User: The target is an HMA domain-containing protein, or one domain of it: METTTYPVTGMTCGHCVTSVTAEVSRIPGVTDVAVDLAGGTVTVSADRAIDRETVRAAVDEAGYELGGAS

The starting binder is this nanobody: QLQLVESGGGLVQAGGSMRLSCAASGTEEIAFMGWHRQAPGKQRELVARIILTYAYYDDSVKGRFTISRDNTKNTVYLQMNSLKVEDTAVYYCAAATPSTYGRLSDFAYWGQGTQVTVSS

In silico complex, binder last:
Amino acid sequence: METTTYPVTGMTCGHCVTSVTAEVSRIPGVTDVAVDLAGGTVTVSADRAIDRETVRAAVDEAGYELGGAS
Amino acid sequence: QLQLVESGGGLVQAGGSMRLSCAASGTEEIAFMGWHRQAPGKQRELVARIILTYAYYDDSVKGRFTISRDNTKNTVYLQMNSLKVEDTAVYYCAAATPSTYGRLSDFAYWGQGTQVTVSS
């Protein structure tokens, strides 16, 4: 099991939390998703390593931007 | 606050079908909903979850169960086909609401459960 926390920019409401959770949850191997609106992060738990680009694409599909670490 | 009310459970023969319903009442918006079950002597386990339009199913029910949601009524359904004796359990409806912190495994509201019994 691997758990990684990513910064996300653009999240301002509870709907943001739902949208990011939904799109990230579709990634194969993801077992849990936690979104912290106040902290501006998404934490992804998975049974395998997940490429950062895959997470970025899911966050982008939700309408937000994966930020911070590159 | 939300209240969740399950209905549709009962006794059914193996190979049969049953549809469970869960109506949410209250004014809170629902982020996602799901069905869990607990068989005798077992831990409660996720059966199906729906968030937006995306459905997830446990491998043991994939292809036999279908989760759907009526967004206008905050109602979720679980259509169960090709039922097996091992599907016998108490089925619980669960819901999560939007918040400043959301976790996919955290359901904030739970129904009281409905018994599904599959006999041979």

Where is the site?

Model: It spans the target's helical face from Gly14 to Arg26, a strand from Asp32 to Asp36, and loop residues Leu37 and Ala38. Both chains are numbered sequentially, without an antibody scheme. All structures and effects on binding here are computed, not measured.

User: Is the interaction likely to be reinforced by the nanobody mutation I51Q?

Model: No, it is likely undermined. This puts a polar amide in place of a hydrophobic CDR2 side chain, but neither version docks reliably, so contacts cannot explain the loss.

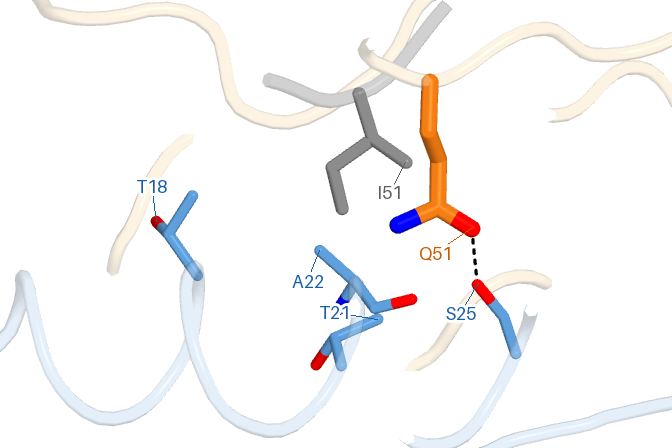
Close-up of I51Q, with the old side chain gray, the new one orange, and target Thr18, Thr21, Ala22 and Ser25 blue. Only one of the repeated predictions is pictured each time, with dashes for its possible hydrogen bonds; the text counts only contacts that most of the models share.

User: Would I51F count as affinity-maturing?

Model: No, predicted affinity erodes. With an aromatic ring here, the nanobody's placement remains uncertain. The starting sequence stays as the template, the best design so far.

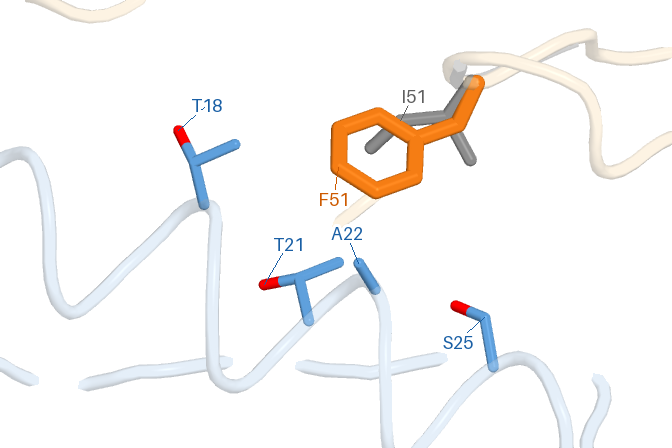
I51F near target Thr18, Thr21, Ala22 and Ser25, with the old binder laid onto the new pose.

User: Does Y54P leave binding unchanged?

Model: No, predicted binding goes down. Proline removes an aromatic ring and constrains the CDR2 backbone, though without a dependable pose the cause is unclear.

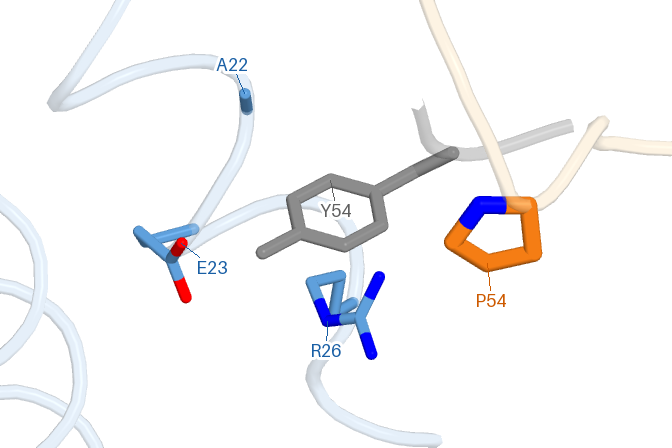
Y54P beside target Ala22, Glu23 and Arg26.

User: Is G102I likely to reinforce the interaction?

Model: Yes, it is likely reinforced, and this becomes the template. The nanobody now settles into a defined pose, with Ile102 in CDR3 against target Val17, Thr18 and Thr21 and its backbone hydrogen-bonded to that of target Val35. A hydrophobic side chain probably anchors the loop between helix and strand as glycine cannot.

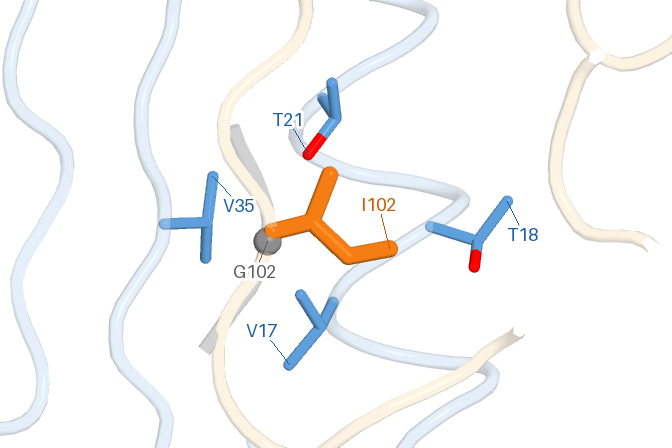
G102I among target Val17, Thr18, Thr21 and Val35.

User: Would Y54F mature affinity?

Model: No, predicted affinity stays about flat, so the template keeps Tyr54. Both rings lie against target Ala22, Glu23 and Arg26. Phenylalanine gives up the hydrogen bond to Glu23, suggesting that bond contributes little.

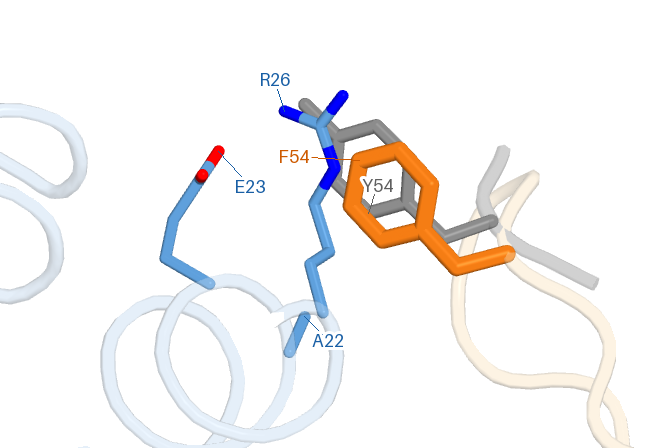
Y54F with target Ala22, Glu23 and Arg26.

User: Is binding the same with S99P?

Model: No, it is predicted to fall. Ser99 in CDR3 grazes target Gly14 and Val17, while proline brushes only Val17, and binder Ile102 loses contact with target Thr18. Proline's rigidity may distort the loop.

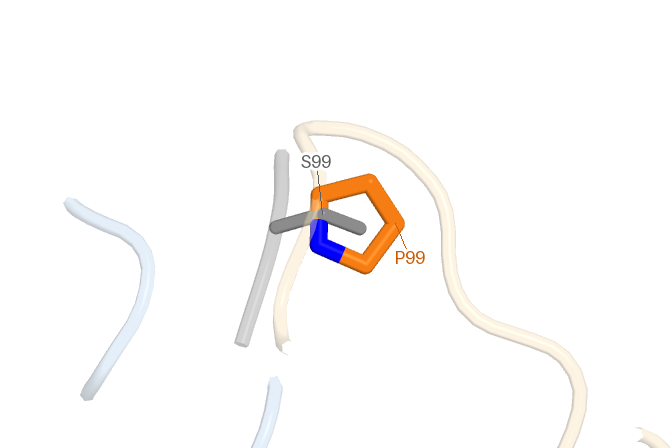
S99P, with no target residue near enough to draw.

User: Is Y101R likely to strengthen the interaction?

Model: No, it is likely left much as is, and the template stands. Tyr101 in CDR3 rests on target Ala34 and Asp36. Arginine loses the former but forms a salt bridge with the latter, plausibly an even trade.

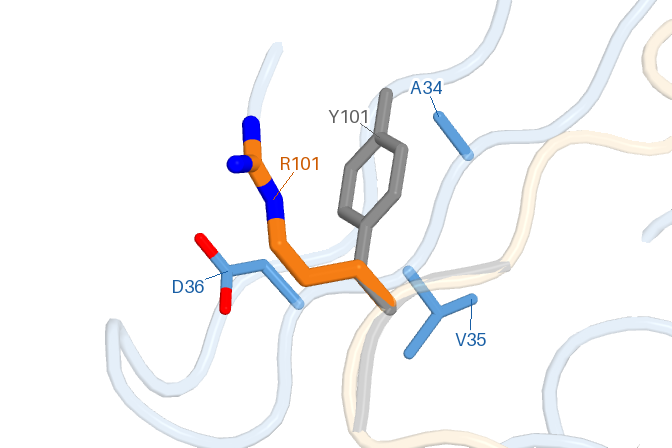
Y101R alongside target Ala34, Val35 and Asp36.

User: Would P98V be considered affinity-maturing?

Model: Yes, predicted affinity rises greatly, and Val98 joins Ile102 in the template. Proline at this CDR3 position only skims target Thr18, whereas valine sits against target Gly14. Glycine leaves the helix surface open to a small hydrophobic group, and removing proline may also relax the loop.

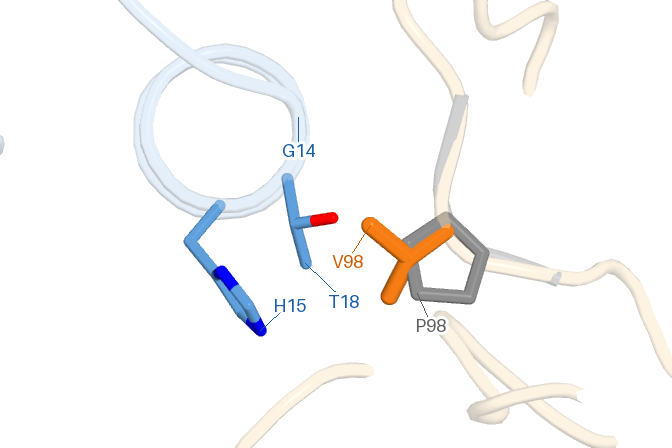
P98V near target Gly14, His15 and Thr18.

User: Does I102F leave binding unchanged?

Model: No, modelled binding drops sharply. Phenylalanine still meets target Val17, Thr18 and Thr21 and keeps the backbone bond to Val35, so the contacts do not explain it. The ring may be too bulky to sit comfortably.

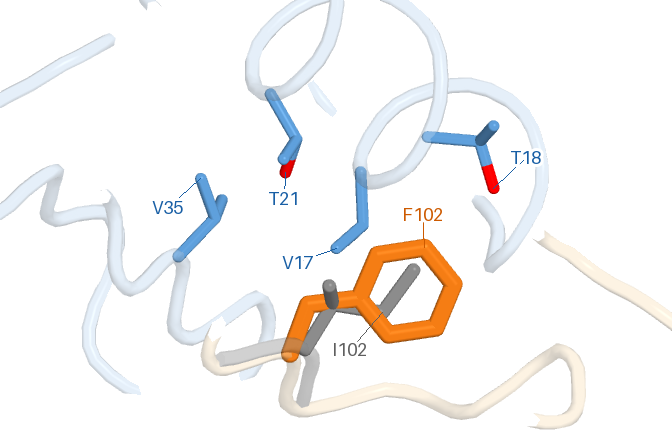
I102F among target Val17, Thr18, Thr21 and Val35.

User: Is the interaction likely to be reinforced by I102L?

Model: Yes, likely reinforced, and Leu102 enters the template. It gives up target Thr18 but retains Val17, Thr21 and the Val35 backbone bond, while binder Leu104 gains contact with target Ser25. Leucine is the same size but branches farther from the backbone, which may seat the loop better.

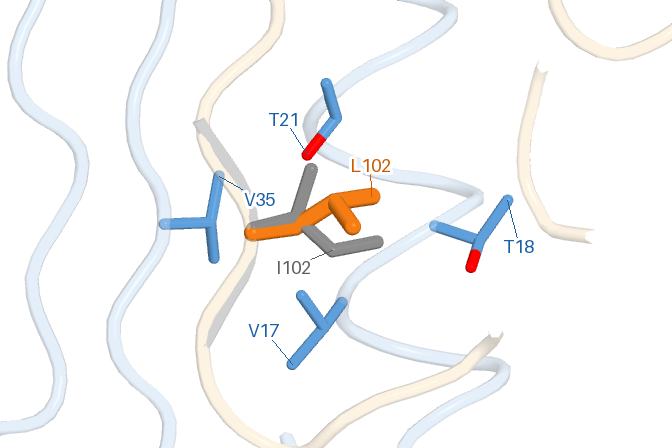
I102L with target Val17, Thr18, Thr21 and Val35.

User: Would Y101F improve affinity?

Model: No, predicted affinity erodes severely. The ring leaves target Ala34 and Asp36 for Val17 and Thr21. Binder Leu102 loses target Val17, and binder Thr100 loses its packing and backbone bond with target Leu37, although binder Arg103 gains contact with target Asp32. Since arginine is tolerated in an earlier round, a polar tip may keep this side chain over the strand.

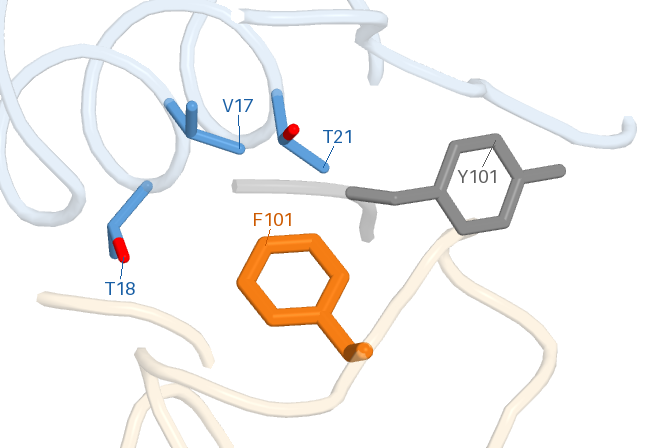
Y101F near target Val17, Thr18 and Thr21, with the old binder laid onto the new pose.

User: Does binding hold steady with V98S?

Model: No, it is expected to weaken. Serine loses valine's contact with target Gly14 and only grazes Thr18, as proline does. That suggests valine offers useful packing beyond simply replacing proline.

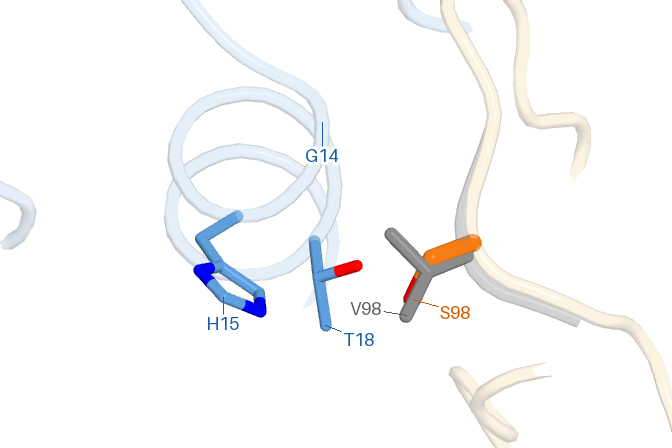
V98S beside target Gly14, His15 and Thr18.

User: Is Y54W likely to reinforce the interaction?

Model: No, it likely stays about the same, so the template retains Tyr54. Tryptophan keeps target Ala22 and Arg26 but loses Glu23, while binder Leu52 picks up target Thr18. Any of the three aromatic rings seems adequate here.

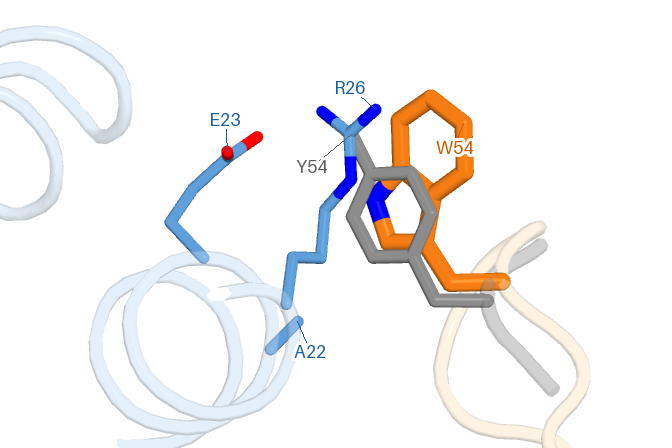
Y54W with target Ala22, Glu23 and Arg26.

User: Would L104Q be an affinity-maturing mutation?

Model: No, computed affinity falls steeply. Leu104 in CDR3 nestles against target Thr21, Ser25 and Val33. Glutamine keeps the Val33 packing and backbone bond but leaves the helix, lying against target Asp32 and hydrogen-bonding to the Thr31 backbone. Binder Ile51 also loses target Thr18 and Thr21. A hydrophobic group seems necessary here to grip helix and strand together.

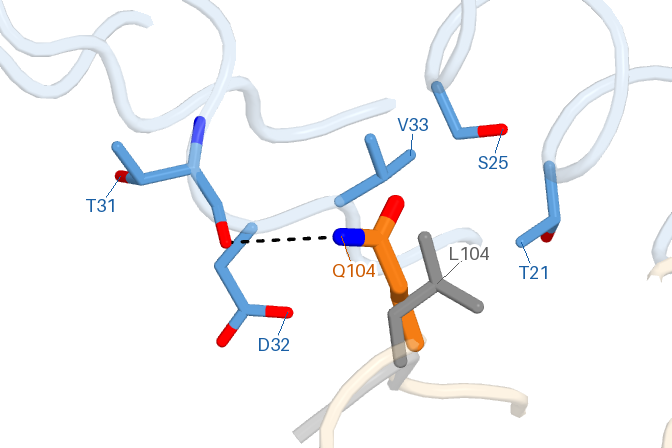
L104Q among target Thr21, Ser25, Thr31, Asp32 and Val33.

User: Does L102K leave binding unchanged?

Model: No, predicted binding is far weaker. Lysine loses target Val17, Thr21 and the Val35 backbone bond, merely brushing Ala34 and Val35. Binder Tyr101 and Leu52 gain helix contacts, but binder Glu29 and Thr100 release target His15 and Leu37, respectively. The cost of burying a charge probably drives this rearrangement.

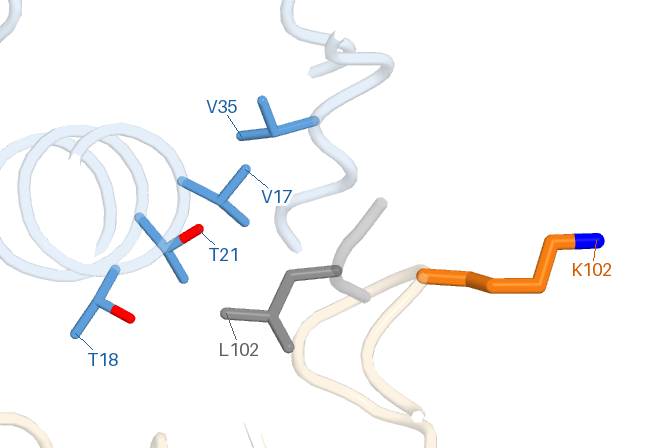
L102K near target Val17, Thr18, Thr21 and Val35.

User: On the current template, is I51F likely to reinforce the interaction?

Model: No, it is likely undermined badly. Both side chains contact target Thr18, Thr21 and Ala22, but with phenylalanine, binder Leu102 loses target Val17. The larger ring may push the nanobody out of its close fit.

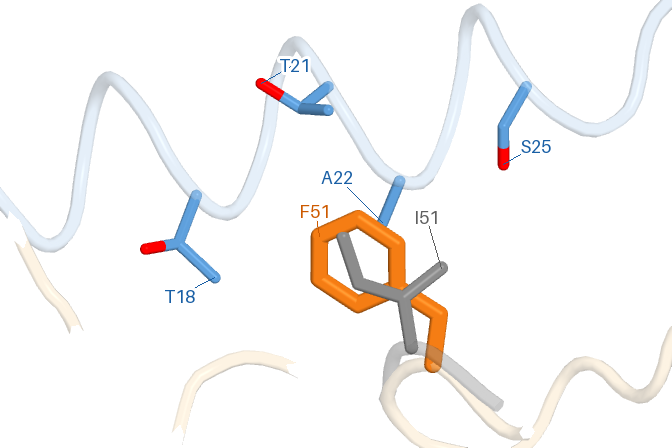
I51F with target Thr18, Thr21, Ala22 and Ser25.

User: Would S99T mature affinity?

Model: No, predicted affinity is essentially flat, and the template keeps Ser99. Either residue only skims target Gly14 and Val17, so the extra methyl group apparently adds nothing.

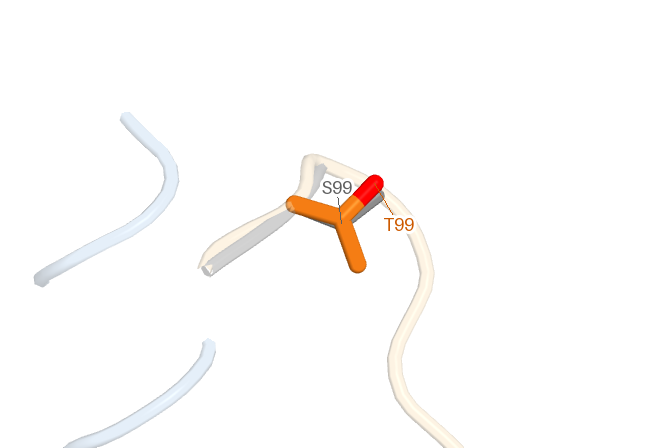
S99T, with no target residue close enough to show.

User: Which design comes out best overall?

Model: The one carrying P98V+G102L, which has a confidently modelled interface and is predicted to bind far better than the start: QLQLVESGGGLVQAGGSMRLSCAASGTEEIAFMGWHRQAPGKQRELVARIILTYAYYDDSVKGRFTISRDNTKNTVYLQMNSLKVEDTAVYYCAAATVSTYLRLSDFAYWGQGTQVTVSS

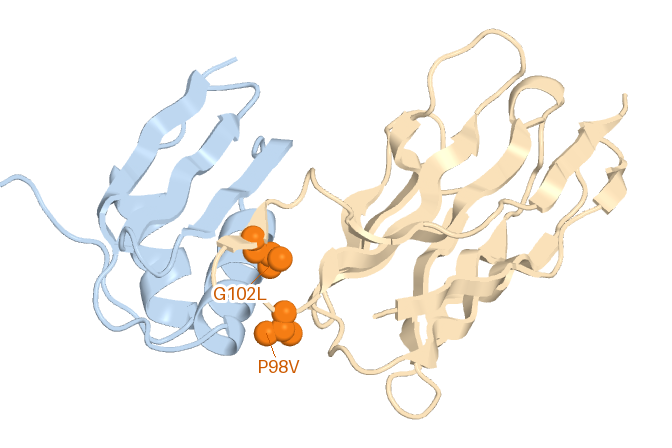
The whole final complex, with the target pale blue, the binder pale orange, and side chains that differ from the start as orange spheres.

User: What does this target want from a binder?

Model: The predictions favor a CDR3 that pairs with the target's strand while pressing aliphatic side chains onto its helix. Binder Thr100, Leu102 and Leu104 form backbone hydrogen bonds with target Leu37, Val35 and Val33, respectively. Binder Arg103 and Ser105 add polar contacts to target Asp32, though neither is varied here.

On the nanobody, the favored side chains are leucine at 102 and 104, valine at 98 and isoleucine at 51. Position 101 appears to need a polar tip, as in tyrosine or arginine, while 54 accepts different aromatic rings and 99 takes serine or threonine.

The predictions argue against phenylalanine at 51, 101 or 102, proline at 54, 98 or 99, and polar or charged replacements for the aliphatic anchors at 51, 98, 102 and 104.